Engineer: The target is a Mytilus protein containing a cytosolic fatty-acid binding protein domain: MSSDEMKEKFEGKWKVYKSENLDEILKALEIGFPLRKIAAQFSPVHTITIDGRKINLIIEAGPKKKEEDFLLDAEVDKKTEDGRDGKCMTTYTDGVWTTLTTPNDTTKSAITVTRVIQGGDLVMTISRGDVTGKRIFKRT

The starting nanobody is: QVQLVESGGGLVQPGRSLRLSCAASGYTLRIIYMAWYRQAPGKQRELVASIFGGRIIRYADSVKGRFTISRDNGKNTVYLQMNSLKPEDTAVYYCNVNGNSYWGQGTQVTVSS

Backbone model:
Amino acid sequence: MSSDEMKEKFEGKWKVYKSENLDEILKALEIGFPLRKIAAQFSPVHTITIDGRKINLIIEAGPKKKEEDFLLDAEVDKKTEDGRDGKCMTTYTDGVWTTLTTPNDTTKSAITVTRVIQGGDLVMTISRGDVTGKRIFKRT
Amino acid sequence: QVQLVESGGGLVQPGRSLRLSCAASGYTLRIIYMAWYRQAPGKQRELVASIFGGRIIRYADSVKGRFTISRDNGKNTVYLQMNSLKPEDTAVYYCNVNGNSYWGQGTQVTVSS
């Protein structure tokens, strides 16, 4: 089953060790300067738990902790970082875990996050509009 | 660069059908999401229908049962079959790819007796 493969590959703890274009993608996500500073100053740890089609993600960066839930092959309500309403859709296909978060406000671009395992590392790519950033994690 | 070309609009009487199509080109990233939006004069652009990963299909309540979204997997083309058209469906229809904020010129649909 695709969820069993996803659990084998992604479940566990991951610590970021390389980032590309981080500040620009955080700006495109409309994340304010205080939180952008924390994201750049600390090496976040992502803890991924997968139970069937449910994915739980805990992000820890210094004093900050964030928890997110995803549901494979479903649309769920989700607030964007600026507190506005949106929808999040999640799929796992051909080894790629993809989320698309679409703000209800059509003047704002959706946020796409892909996660793939490459050479034992988790490679996370974040895009909004024409801005793309990347974070690469080692299993810990 | 991305280009979106919508077609298939026109002037039709209430109760008739139209089929819209949209071709997307210039994409180097995987297209996982395709959608149709519409905008009537003086109103905000609203989602009409979307398809994500070929499995998650969503419709606006006002079009459920009348409109059908579909995608050609071998082509970056999305379709909207619009049946039982009503004057309230009058709008410019736009396609969208991956939720980008880039929009084409759209195709006008006018439903009038």
């Amino acid at each position: 089953m695709s969820s069993d493969e996803m659990k084998e590959k992604f479940e566990g703890k991951w610590k970021v060790y390389k980032s590309e274009n981080l500040d620009e993608i955080l700006k495109a996500l409309e994340i304010g300067f205080p939180l952008r500073k924390i994201a750049a100053q600390f090496s976040p740890v992502h803890t991924i738990t997968i139970d069937g089609r449910k994915i739980n993600l805990i992000i820890e960066a210094g004093p900050k902790k964030k928890e997110e839930d995803f549901l494979l092959d479903a649309e769920v309500d989700k607030k964007t970082e600026d507190g506005r309403d949106g929808k999040c859709m999640t799929t796992y296909t051909d080894g790629v875990w993809t989320t698309l978060t679409t703000p209800n406000d059509t003047t704002k671009s959706a946020i796409t996050v892909t996660r793939v395992i490459q050479g034992g590392d988790l490679v996370m790519t974040i895009s909004r509009g024409d801005v793309t950033g990347k974070r690469i994690f080692k299993r810990t | 660069q991305v280009q979106l070309v919508e077609s298939g609009g026109g002037l039709v009487q209430p109760g008739r059908s139209l089929r819209l199509s949209c071709a997307a080109s210039g994409y180097t990233l995987r297209i996982i999401y395709m959608a149709w939006y519409r905008q009537a004069p003086g109103k905000q652009r609203e989602l009409v229908a979307s398809i994500f990963g070929g499995r998650i299909i969503r419709y606006a309540d006002s079009v459920k049962g009348r409109f059908t979204i579909s995608r050609d997997n071998g082509k970056n083309t999305v379709y909207l079959q619009m049946n039982s058209l009503k004057p309230e469906d009058t709008a410019v229809y736009y396609c969208n790819v991956n939720g980008n904020s880039y929009w084409g010129q759209g195709t006008q649909v006018t439903v009038s007796s």

Analyst: All structures and binding outcomes here are computed predictions, not measurements.

Engineer: Binder Tyr33 rests on target Met89 and Leu100, Arg55 pairs with target Asp73, and Asn98 grazes target Leu100, Ala110 and Thr112. What is the expected outcome of Tyr33Ala + Arg55Leu + Asn98Phe?

Analyst: Binding is likely impaired relative to the start, which remains the incumbent. No reliable pose emerges, and no single mutation can be blamed.

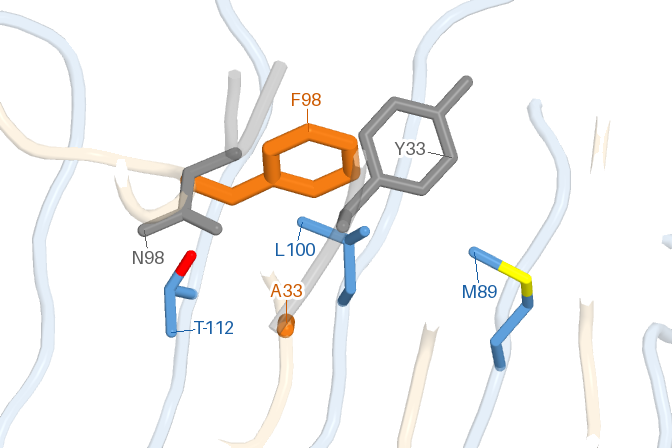
Asn98Phe and Tyr33Ala, with old side chains gray, new ones orange, and target Met89, Leu100 and Thr112 blue. Throughout, dashed lines are the polar contacts of just the one model drawn; the discussion ignores those that don't recur across predictions.

Engineer: Binder Ile56 lies against target Asp73 and Ala74, while Asn98 makes only glancing contact. Should Ile56Pro + Asn98Thr go into affinity maturation?

Analyst: No; it is predicted to undermine binding. The placement is uncertain, though proline might distort the binder's CDR2 backbone.

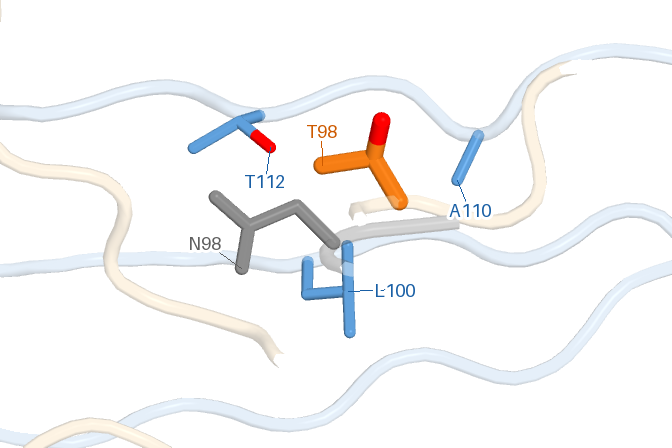
Asn98Thr beside target Leu100, Ala110 and Thr112.

Engineer: Where does Tyr33Ile alone land, replacing the ring over target Met89 and Leu100?

Analyst: Below the incumbent in predicted binding, without a dependable pose. A shorter, branched side chain may not reach that surface well.

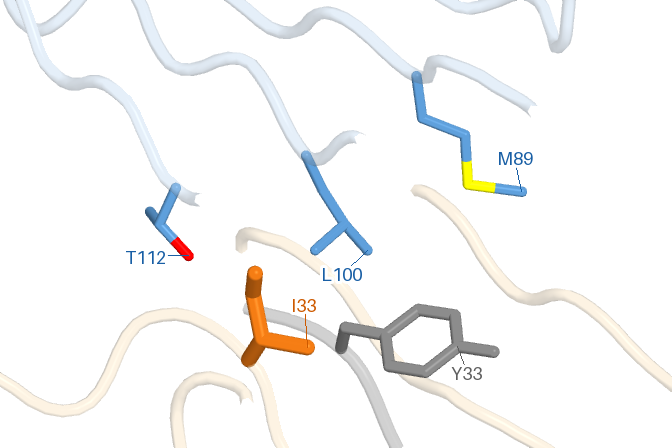
Tyr33Ile beside target Met89, Leu100 and Thr112.

Engineer: Binder Phe52 covers target Met89, Thr90, Thr91 and Leu100, overlapping Tyr33's patch. What is expected of Tyr33Arg + Phe52Tyr?

Analyst: Binding is likely much improved, and this mutant becomes the incumbent. Arg33 touches target Leu100, while Tyr52 contacts target Met89 and hydrogen-bonds to Glu75. The pose shifts, bringing binder Arg30 to target Thr93 and Asp94, and binder Ile32 to target Leu100. The new hydroxyl plausibly suits the carboxylate, but neither mutation is isolated.

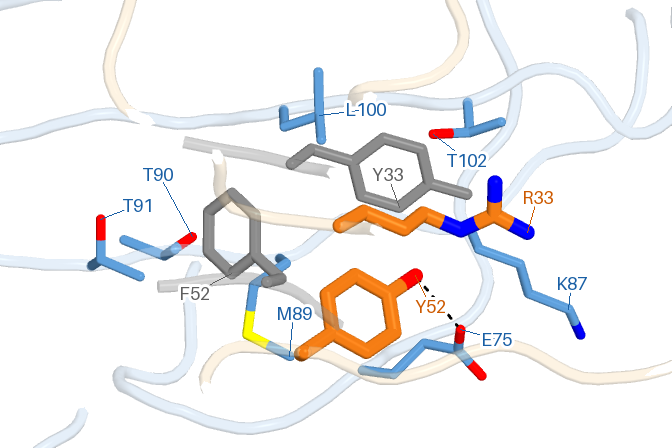
Phe52Tyr and Tyr33Arg with target residues including Glu75, Met89 and Leu100.

Engineer: Binder Ser101 hydrogen-bonds to target Ser109; binder Tyr102 has no lasting partner. Should Ser101Ala + Tyr102His go forward?

Analyst: Yes; it seems to boost modelled binding, so both are kept. Ala101 nestles against target Lys108 and Ser109, bonding to the latter through its backbone, while His102 stays free. Binder Trp103 gains a hydrogen bond to the target's Thr106 backbone, suggesting a better fit against this loop.

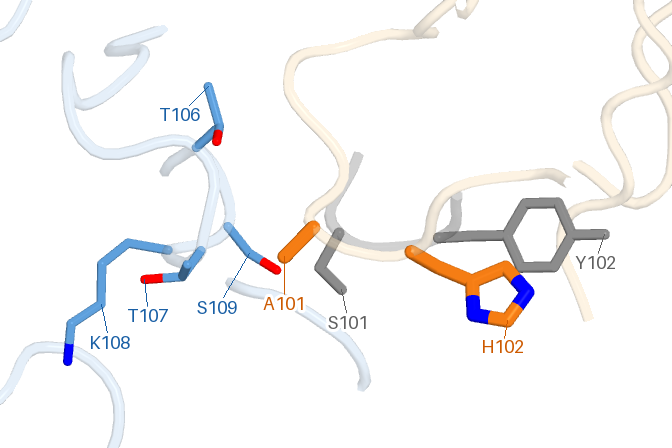
Ser101Ala and Tyr102His beside target Thr106 through Ser109.

Engineer: Binder Ile32 sits on target Thr98 and Leu100. Where does Ile32Tyr land?

Analyst: Far below the incumbent in the predictions. No trustworthy pose shows why; the ring may be hard to accommodate in this background.

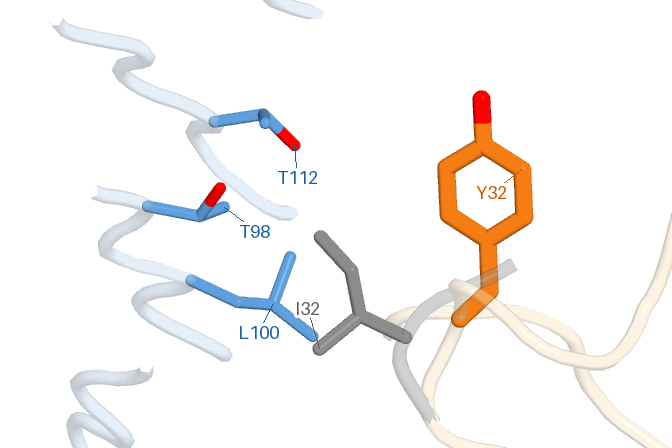
Ile32Tyr laid onto the earlier design's pose, with target Thr98, Leu100 and Thr112.

Engineer: Binder Leu29 has no consistent contact, and Tyr52 engages target Glu75 and Met89. What is the forecast for Leu29Phe + Tyr52Phe?

Analyst: Likely weaker binding. Phe29 finds no partner, and Phe52 keeps the packing but lacks the hydrogen bond, a plausible cause. Binder Arg30 also leaves target Thr93, and Ile32 leaves target Leu100.

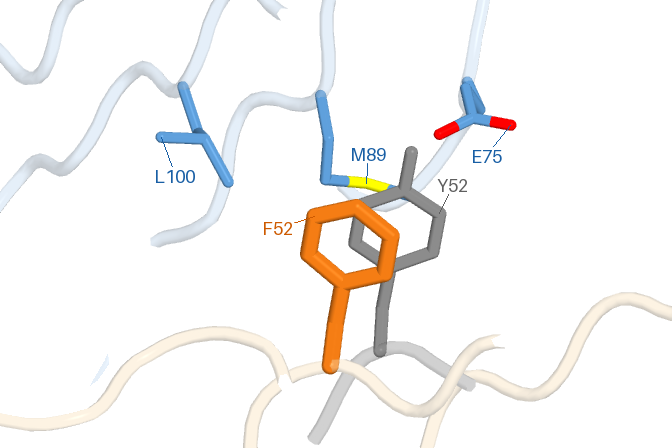
Tyr52Phe beside target Glu75, Met89 and Leu100.

Engineer: Binder Tyr52 and Arg58 meet target Glu75, and Arg55 forms a salt bridge with target Asp73. Should Tyr52Arg + Arg55Trp + Arg58Val advance?

Analyst: No; it is expected to undermine binding severely. The model settles on no convincing arrangement, perhaps because the partners of this acidic patch all change together.

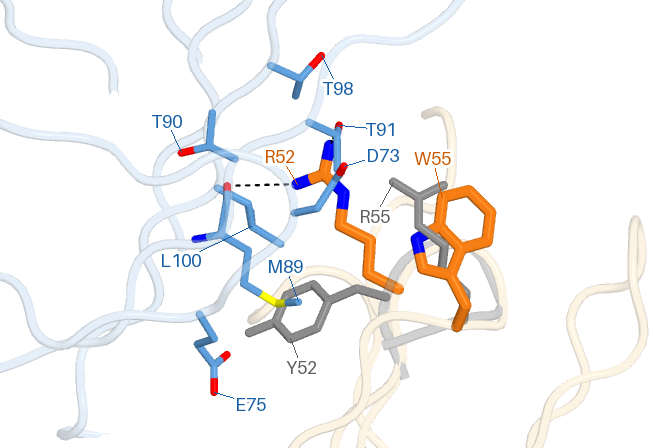
Tyr52Arg and Arg55Trp with target residues including Asp73, Glu75 and Met89.

Engineer: Binder Arg30 touches target Thr93, Arg33 touches target Leu100, and Gly99 bonds backbone to backbone with target Ala110. Where does Arg30Lys + Arg33Ile + Gly99Ala fall?

Analyst: Far below the incumbent, as computed, with the pose unresolved. Isoleucine may again be too short at 33, although the other mutations could contribute.

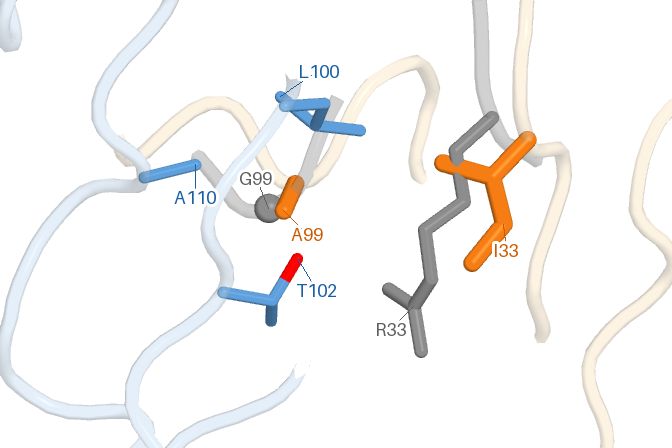
Gly99Ala and Arg33Ile beside target Leu100, Thr102 and Ala110.

Engineer: Arg30Pro + Ile32Tyr + Arg55Gly replaces the residue on target Thr93, the one on Thr98 and Leu100, and Asp73's partner. What outcome is expected?

Analyst: Likely improved binding, making this the incumbent. Pro30 and Gly55 hold no steady contacts, while Tyr32 lies across target Thr98 and Thr112. Since Ile32Tyr alone fares badly, the proline or glycine may adjust the binder's loops to let the ring fit.

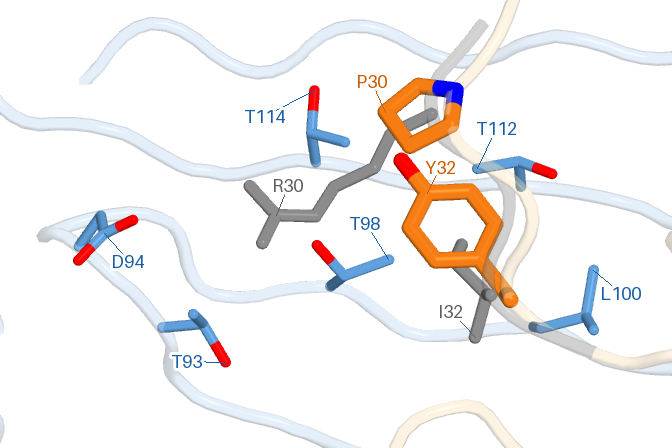
Ile32Tyr and Arg30Pro with target residues including Thr93, Thr98 and Thr112.

Engineer: Binder Gly99 bonds to target Ala110, and Ala101 to target Ser109. Should Gly99Leu + Ala101Leu be adopted?

Analyst: No; predicted binding weakens. Leu99 keeps the backbone bond and touches target Thr102, Pro103 and Thr106. Leu101 lies along target Thr107 to Ser109 but loses its hydrogen bond, and binder Arg45 and Trp103 lose contacts with target Thr106. The added nonpolar bulk may unseat this polar loop.

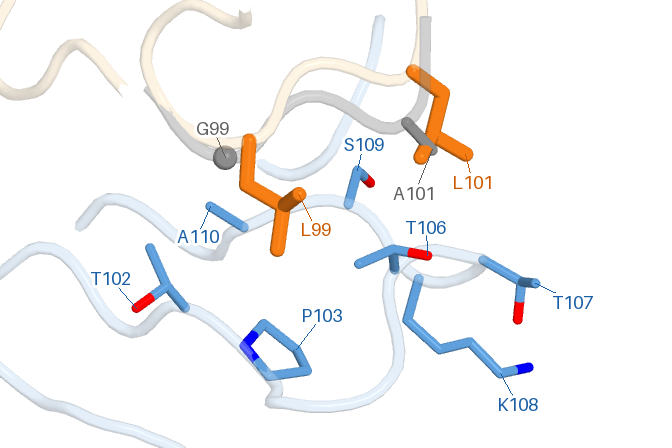
Gly99Leu and Ala101Leu beside target Thr102, Pro103 and Thr106 through Ala110.

Engineer: Binder Arg58 makes a salt bridge with target Glu75, and Gly99 still holds target Ala110. Where does Arg58Asn + Gly99Tyr land?

Analyst: Far below the incumbent in predicted binding, with no credible pose. The lost charge, the bulky ring or both could be responsible.

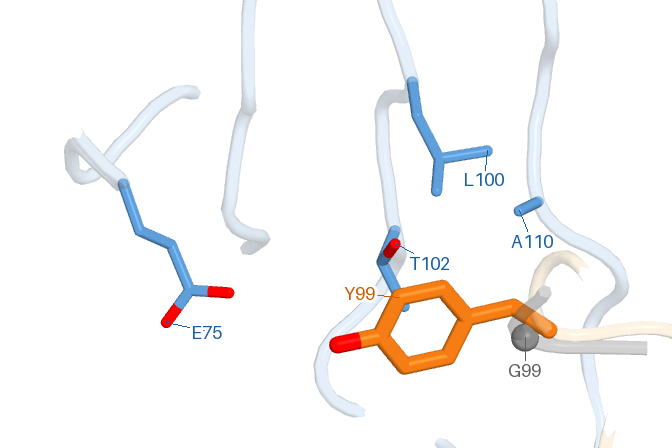
Gly99Tyr with target Glu75, Leu100, Thr102 and Ala110.

Engineer: Binder Leu29 brushes target Thr112, Arg33 touches target Leu100, and Tyr52 engages target Glu75 and Met89. What is expected of Leu29Phe + Arg33Tyr + Tyr52Phe?

Analyst: Binding is likely much impaired. Phe29 is unengaged, Tyr33 meets target Leu100, and Phe52 meets target Met89 and Leu100. Binder positions 52 and 58 both lose target Glu75, which probably outweighs new packing on target Thr107 and Thr114.

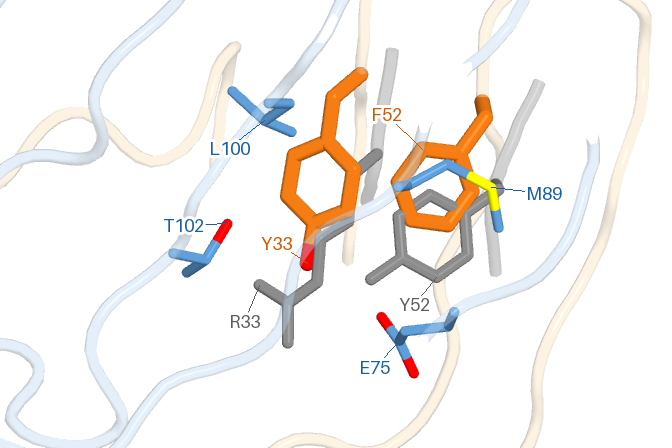
Tyr52Phe and Arg33Tyr beside target Glu75, Met89, Leu100 and Thr102.

Engineer: Binder Asn100 only skims target Ser109. Should Asn100Gly go forward?

Analyst: No; it seems to weaken modelled binding. Glycine skims the same residue, but binder Ala101 loses target Ser109, and Tyr32 loses target Thr112. A more flexible CDR3 may position other residues less well.

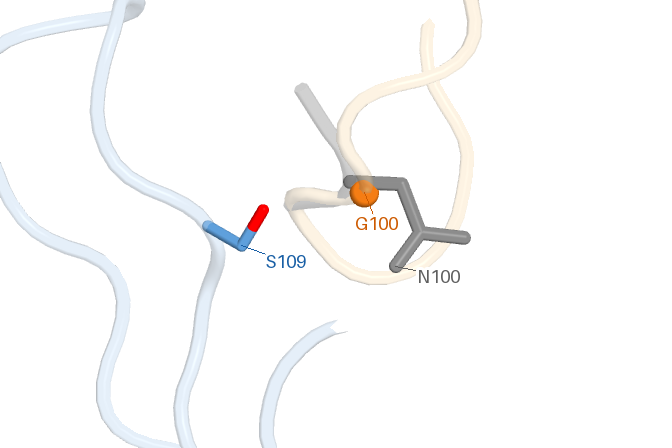
Asn100Gly beside target Ser109.

Engineer: Binder Gly99 offers just its backbone bond to target Ala110. Where does Gly99Gln land?

Analyst: Above the incumbent in the predictions, so it is kept. Gln99 retains that bond, touches target Thr102, and hydrogen-bonds to the backbones of target Pro103, Asp105 and Lys108. Its amide probably satisfies the loop as alanine, leucine and tyrosine cannot, though those come with other mutations. Binder Arg45 gains a hydrogen bond to target Thr106 as Trp103 loses its own, Asn98 settles on target Leu100, and Ala101 releases target Ser109.

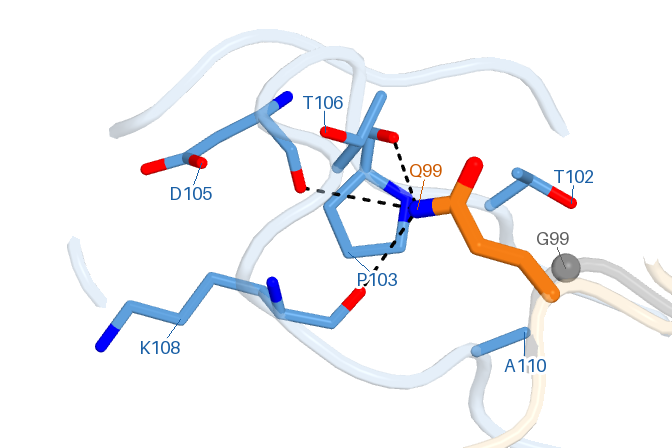
Gly99Gln with target residues including Pro103, Asp105, Lys108 and Ala110.

Engineer: Which design is best overall?

Analyst: This last mutant, predicted to bind far better than the start. It carries Arg30Pro + Ile32Tyr + Tyr33Arg + Phe52Tyr + Arg55Gly + Gly99Gln + Ser101Ala + Tyr102His: QVQLVESGGGLVQPGRSLRLSCAASGYTLPIYRMAWYRQAPGKQRELVASIYGGGIIRYADSVKGRFTISRDNGKNTVYLQMNSLKPEDTAVYYCNVNQNAHWGQGTQVTVSS

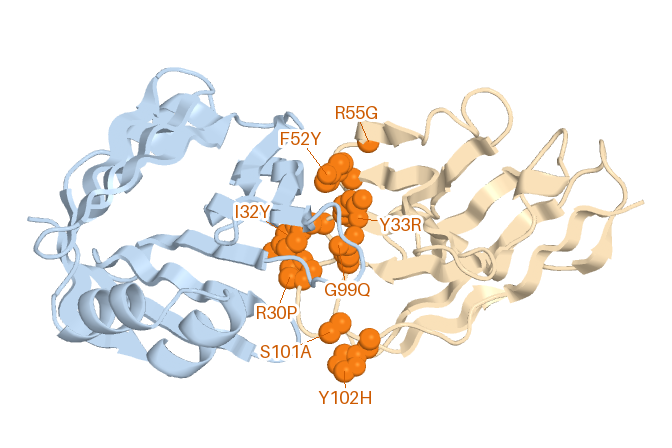
The final complex, with the target pale blue, the binder pale orange and side chains that differ from the start as orange spheres.

Engineer: What does this target want from a binder?

Analyst: The predictions favor a hydroxyl-bearing ring at binder position 52 and a positive charge at 58, both facing target Glu75. Across the target's strands, they favor a long Arg33 on Leu100, with binder Tyr52 and Ile56 covering Met89. Binder Tyr32 suits target Thr98 and Thr112, but is favored only alongside Pro30 and Gly55.

At the target's polar loop, they favor glutamine at binder position 99 for its bonds to the backbone, probably a small residue at 101, and framework Tyr37, Arg45 and Trp103 around target Thr106. They disfavor isoleucine at binder position 33, glycine at 100, and combinations that abandon target Glu75 or crowd the loop with leucines.